Scientist: How does an antibody grip a surface where hydrophobic side chains lie among acidic loops and lysines? That is the problem posed by this cystatin-like fold lipoprotein from Staphylococcus.

The target sequence is: MKKYYAFLLSLVLILGACGNKYDEEIDSVAKEVNKDISKNDEEFVRYNKDKANTYVYDDGNIIILNYKSMKDSDVDVYKLYKKNQTSGQYEYESGAAKKYMKNNEPDYKEENMK

The starting Fv is: VH: QVQLQESGPGLVKPSETLSLTCTVSGFNMREYFFHWVRQAPGKGLEWLGVIDIDGNPKYNTPFTSRLTISVDTSKNQFSLKLSSVTAADTAVYYCARTLGGLQLHWGQGTLVTVSS VL: EIVLTQSPDFQSVTPKEKVTITCRASQSVSSGIHWYQQKPDQSPKLLIKHATTLESGIPSRFSGSGSGTDFTLTINSLEAEDAATYYCQQSLGLRLTFGQGTKLEIK

Structure prediction before any mutation:
């Protein structure tokens, strides 16, 4: 157990590409997007970064999620979250994701959607 | 309570533009896709098109040149415009939203008659 | 385009009997088939979602089966209020299609 923890920590450091600068920001956005689901909408597939495309822009101020949100379908959605500079919380911005992606390059991307 | 309500003129003259609005309430539009479906008297259901909350539509192929679907999330509305109508466009027009499995939740429907 | 073909187009059925309606897709839609009942002058009403899942509030005499390309709606022990037109709908993508409909009448 103790030896395995030390080995795993070393492996993570050596494989540094598995972690990224924005892990905490992405986790905050993941909590936010998955919190918004109402009882009547529980059929929506929740965001999971291991099965989604995640794009970080503007030094973490903009995060765009692209994932399959519909059950038994190939349909995917794009959702933009913008960091509120006063609260530090991420807020959903309606209707903006694809336009932003067209006009900007990400600082980091993780494309896990199959 | 989820509601979708179609509104617009019930009578449209040939060659003019059919214009309908669907007003939605009881849910957050940002998580859904919005459809128009029509049904001519005595006929089956015909899918017209869909729009997402980013304003990106997809149209059924026969309607590509005549159909415009738009969305205004600030008003909780999405709209249909069908240009150059003929008597063949007489139908009940339904607005609908997709649920999480892409099954539809339907509005009440509104009859539009194309006649001189 | 994914074409859905229902069978039969219409059927006249004695009350209490079993009714089977089929929907065949032109390509695999996995479990992305939904069934609607439509009575005259009404919007379609969801009966079965995801091929087999009964919608809340729908009587248990309705059931759905199938996967891939071949789907069935079954009404066990038909009742008078079941006289309606039935449609299948696919939703593999955002471009939806409907079956042509099956009209059920009660003898």

Colleague: All structures and outcomes here are computed from models of the complex, not measured. HC and LC denote the antibody's heavy and light chains, each numbered sequentially. Every trial modifies the template, meaning the best design so far.

Scientist: What does HC Arg30→Gly do in CDR-H1?

Colleague: The arginine forms a salt bridge with target Asp36 and rests against Tyr92. Its removal is predicted to be tolerated, and the template stays unchanged. The glycine backbone hydrogen-bonds to Tyr92, which may offset the missing bridge.

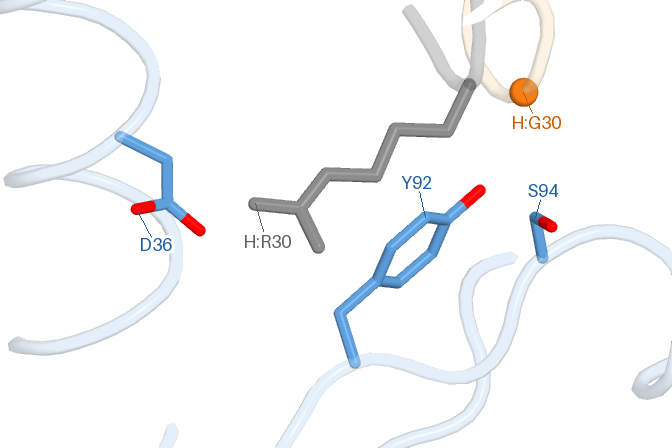
HC Arg30→Gly, with the old side chain gray, the new residue orange, and target Asp36, Tyr92 and Ser94 blue. In every panel, a dashed line is a polar contact in that particular model; some don't hold up in repeat predictions, and the text doesn't count them.

Scientist: And LC Gly32→Lys, in CDR-L1?

Colleague: This glycine only grazes target Asp72. Lysine underperforms in silico. No reliable binding geometry emerges, so contacts cannot explain why a seemingly complementary charge doesn't help.

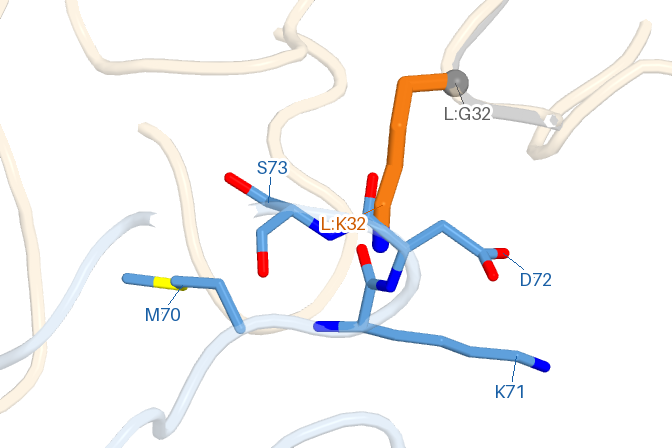
LC Gly32→Lys, overlaid on the template's pose near target Lys71, Asp72 and Ser73.

Scientist: What about HC Gly100→Glu, in CDR-H3?

Colleague: Gly100 bonds backbone to backbone with target Lys71. The predicted effect is negative, and the antibody's placement becomes uncertain. Either bulk or charge could disturb such a close approach.

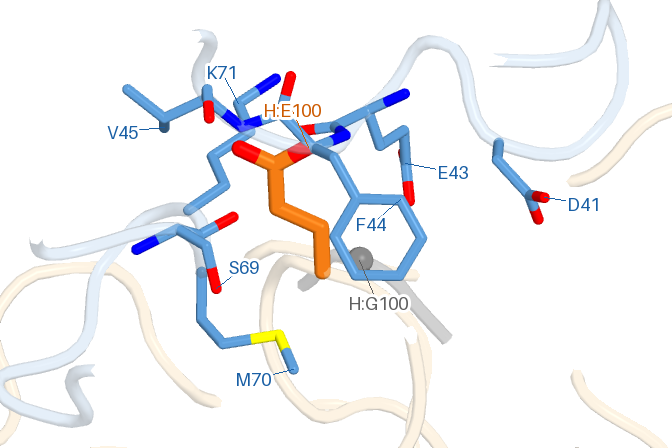
HC Gly100→Glu, overlaid on the template's pose near target Glu43, Phe44, Met70 and Lys71.

Scientist: How does HC Gly100→Ala compare, at that same backbone contact?

Colleague: It is also a predicted loss, again without a dependable pose. Since even a methyl group costs something, the position probably needs glycine's small size or backbone flexibility.

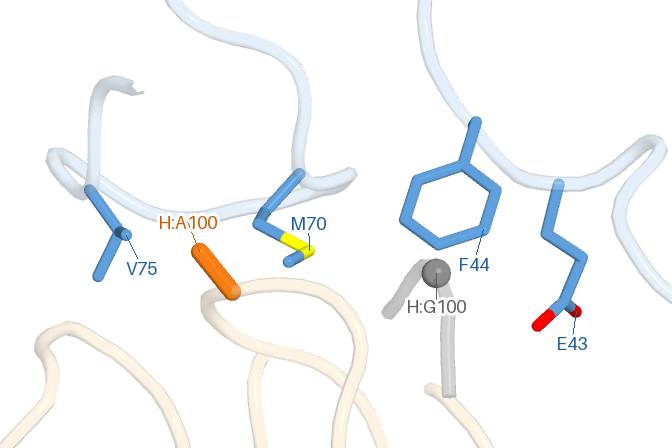
HC Gly100→Ala, overlaid on the template's pose near target Glu43, Phe44 and Met70.

Scientist: Suppose HC Met29→Ile, HC Asn56→Asp and LC Leu92→Lys come together.

Colleague: Met29 has no consistent contact, Asn56 in CDR-H2 brushes target Lys98, and the Leu92 backbone in CDR-L3 bonds to target Ser73 and Asp74. The combination is predicted to stabilize the complex and becomes the template. Asp56 forms a salt bridge with Lys98, Lys92 keeps the backbone bonds and adds a bridge to Asp74, and Ile29 remains unengaged. Charge pairing is a plausible cause, but no substitution can be credited alone.

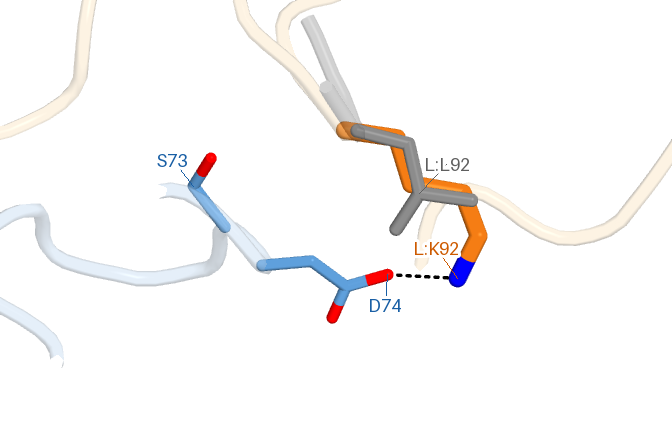
LC Leu92→Lys beside target Ser73 and Asp74.

Scientist: What happens with HC Gly101→Asp?

Colleague: This CDR-H3 glycine lightly touches target Glu43 and Lys71. Aspartate is predicted to be severely damaging. There is no trustworthy pose, though repulsion from Glu43 is a reasonable suspicion.

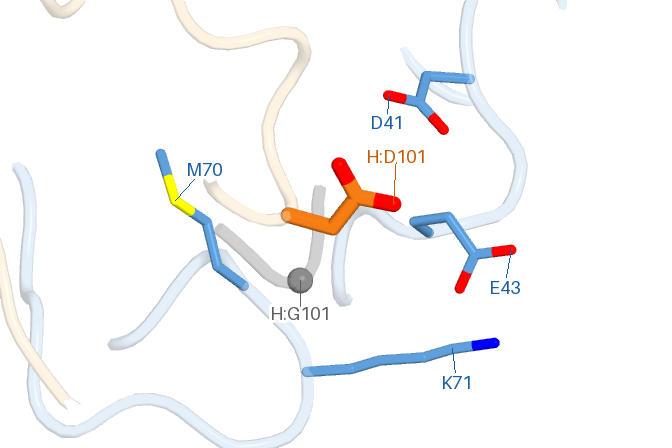
HC Gly101→Asp with target Asp41, Glu43 and Lys71.

Scientist: And HC Arg97→His, at the base of that loop?

Colleague: Arg97 has no persistent target partner in this template. The predicted effect is neutral, so arginine stays. Histidine finds no partner either, which may explain the indifference.

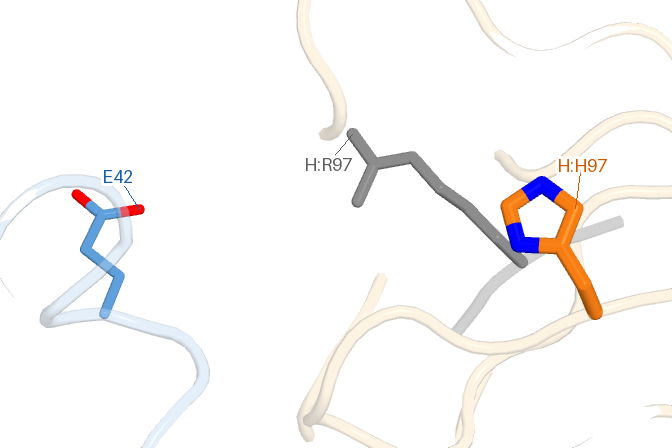
HC Arg97→His near target Glu42.

Scientist: What about HC Phe33→Ile, in CDR-H1?

Colleague: The ring lies against target Met70, Val75 and Val77. Isoleucine performs about equally in silico and is not carried forward. It only skims Met70 and Val75, suggesting that full aromatic packing is dispensable.

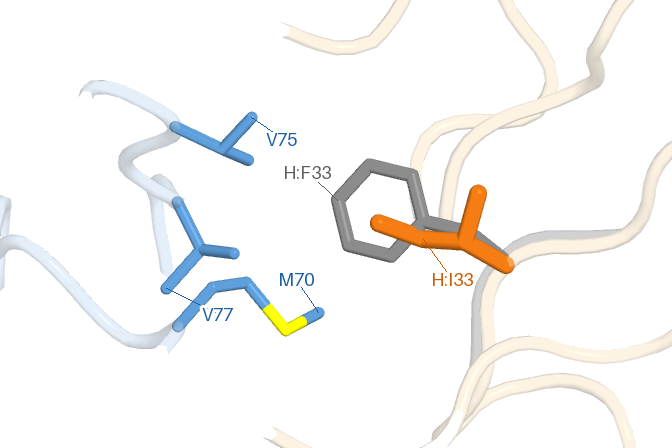
HC Phe33→Ile facing target Met70, Val75 and Val77.

Scientist: And HC Phe33→Asp, against the same patch?

Colleague: That is predicted to destabilize the complex greatly, leaving no convincing pose. Given isoleucine's result, the likely trouble is burying a charge against nonpolar residues, which cannot replace its surrounding water.

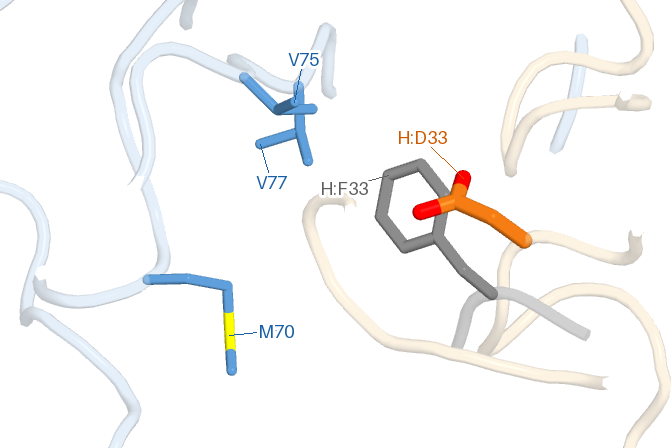
HC Phe33→Asp with target Met70, Val75 and Val77.

Scientist: What does HC Gly101→Ser do, where glycine skirts target Glu43 and Lys71?

Colleague: It gives a large predicted gain and joins the template. Serine hydrogen-bonds to Glu43, although LC His50 loses its own bond to that residue. A small neutral donor appears to suit this carboxylate, whereas aspartate would bring a like charge.

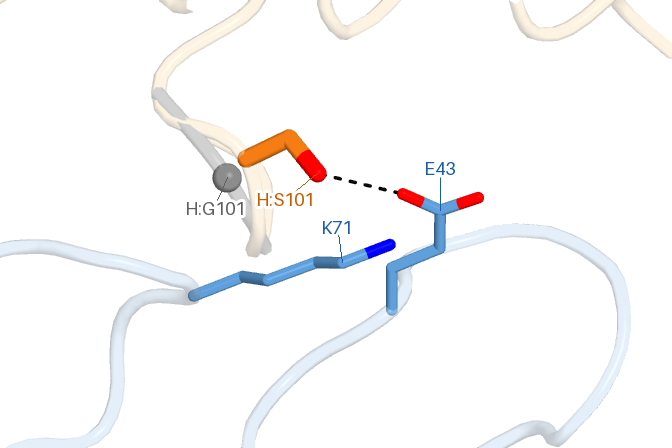
HC Gly101→Ser beside target Glu43 and Lys71.

Scientist: Take HC Asp52→Gln, HC Arg97→Lys and LC Leu94→Trp in one trial.

Colleague: In the current template, Asp52 in CDR-H2 pairs with target Lys98, Arg97 now pairs with target Glu42, and Leu94 in CDR-L3 leans on target Val75. The predicted effect is strongly negative, with the binding geometry unresolved. Disrupted salt bridges or tryptophan's bulk could be responsible, but this trial cannot separate them.

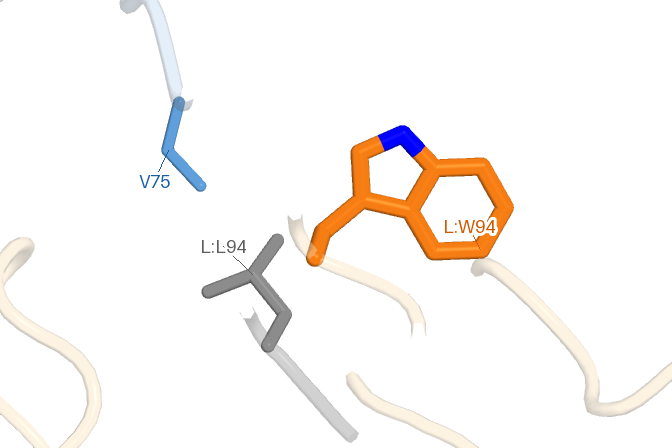
LC Leu94→Trp with target Val75.

Scientist: How about HC Asp54→Thr, in CDR-H2?

Colleague: Asp54 sits against target Gly95 and Lys98 and hydrogen-bonds to the Ala97 backbone. Threonine underperforms badly in silico. It keeps only the Gly95 contact, and HC Arg30 and Tyr32 lose bonds to the target backbone. A carboxylate probably suits the start of this target helix, where backbone amides are typically exposed.

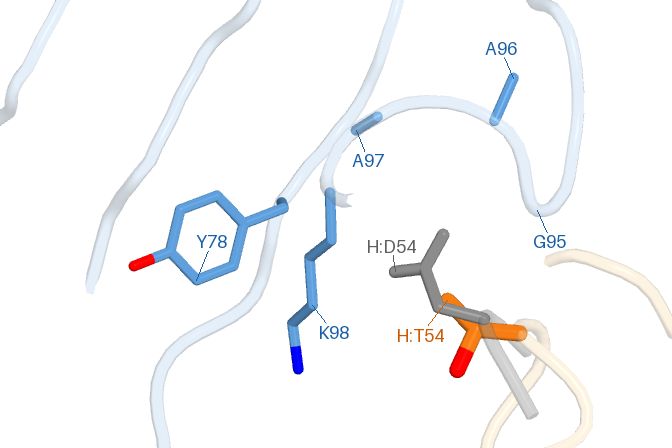
HC Asp54→Thr near target Gly95, Ala96, Ala97 and Lys98.

Scientist: And HC Leu99→Tyr, in CDR-H3?

Colleague: Leucine rests on target Glu42. The substitution is a predicted loss. Tyrosine hydrogen-bonds to target Asp41 and contacts Phe44, but the antibody shifts, and HC Arg97 and Gly100 lose their bonds to Glu42. Accommodating the ring seems to cost more than it adds.

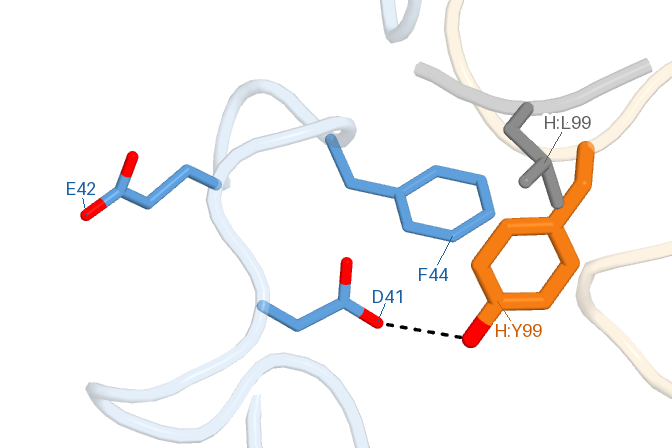
HC Leu99→Tyr among target Asp41, Glu42 and Phe44.

Scientist: What comes of HC Arg30→His?

Colleague: Here arginine touches target Asp36, bonds to its backbone and forms a salt bridge with Glu42. Histidine is predicted to be advantageous and enters the template. It settles against target Ile37 and Phe44, while HC Ile29 reaches target Val33. Glycine's neutral result on an earlier template suggests arginine contributes little overall, and a compact ring may supply packing that neither offers.

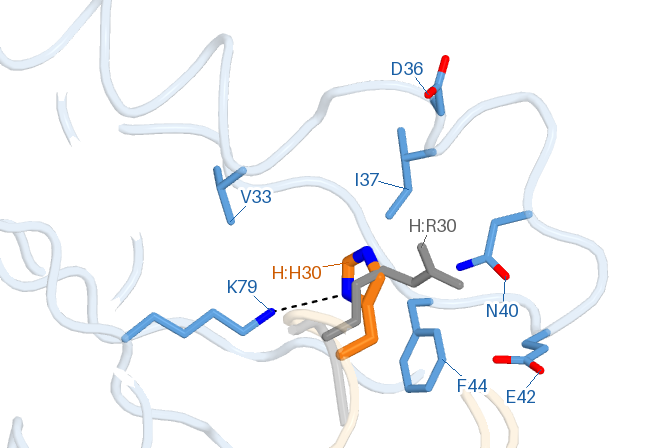
HC Arg30→His near target Asp36, Ile37, Glu42 and Phe44.

Scientist: What about HC Leu99→Thr?

Colleague: Leucine now contacts both Glu42 and Phe44 on the target. Threonine is predicted to destabilize the complex. It scarcely reaches target Phe44 and Met70. Taken with tyrosine, this suggests a space suited to a medium-sized hydrophobic side chain.

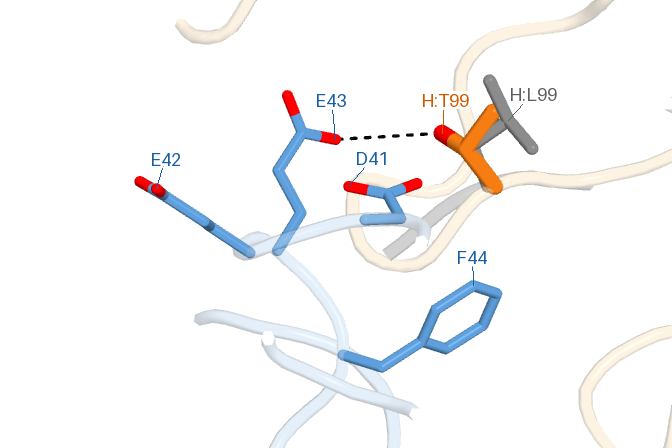
HC Leu99→Thr near target Glu42, Glu43 and Phe44.

Scientist: And HC Asp52→Tyr?

Colleague: Asp52 holds its salt bridge to target Lys98. Replacing it brings a large predicted loss, and no pose is credible. The missing charge, the added bulk or both may be responsible.

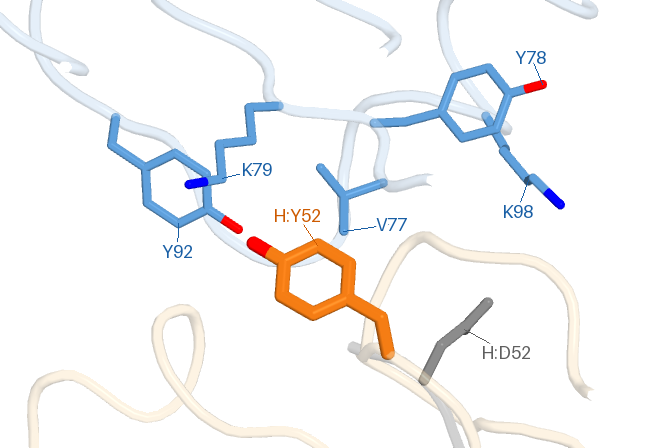
HC Asp52→Tyr with target Tyr78, Tyr92 and Lys98.

Scientist: Which design ranks highest overall?

Colleague: The template carrying HC Met29→Ile, Arg30→His, Asn56→Asp and Gly101→Ser, plus LC Leu92→Lys. It far outperforms the start in silico, with a confidently modelled interface.

Its sequence is: VH: QVQLQESGPGLVKPSETLSLTCTVSGFNIHEYFFHWVRQAPGKGLEWLGVIDIDGDPKYNTPFTSRLTISVDTSKNQFSLKLSSVTAADTAVYYCARTLGSLQLHWGQGTLVTVSS VL: EIVLTQSPDFQSVTPKEKVTITCRASQSVSSGIHWYQQKPDQSPKLLIKHATTLESGIPSRFSGSGSGTDFTLTINSLEAEDAATYYCQQSKGLRLTFGQGTKLEIK

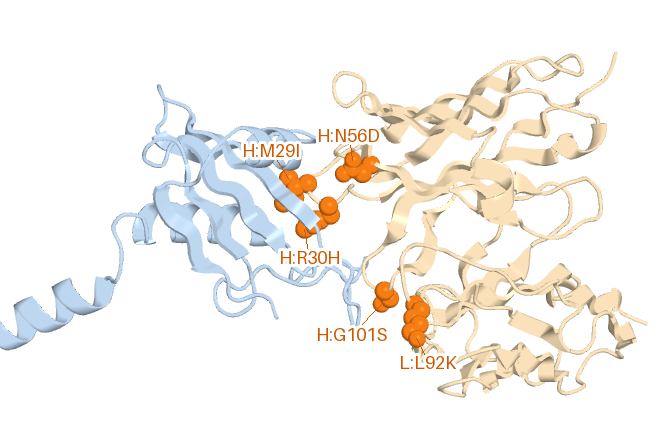
The whole final complex, with the target pale blue, the antibody pale orange, and side chains differing from the start as orange spheres.

Scientist: So what does this target want from a binder?

Colleague: The predictions favor an acidic CDR-H2, with HC Asp52, Asp54 and Asp56 gathered around target Lys98, although Asp56 is never varied alone. They favor nonpolar character at HC position 33 against target Met70 and Val75, and a compact ring at HC position 30 against target Ile37 and Phe44. In CDR-H3, they prefer Leu99 for fit, Gly100 for close backbone pairing, and Ser101 as a small donor to target Glu43.

They argue against acids at HC positions 33 and 101, side chains at HC 100, lysine at LC 32, tyrosine or threonine at HC 99, and giving up the carboxylates at HC 52 and 54.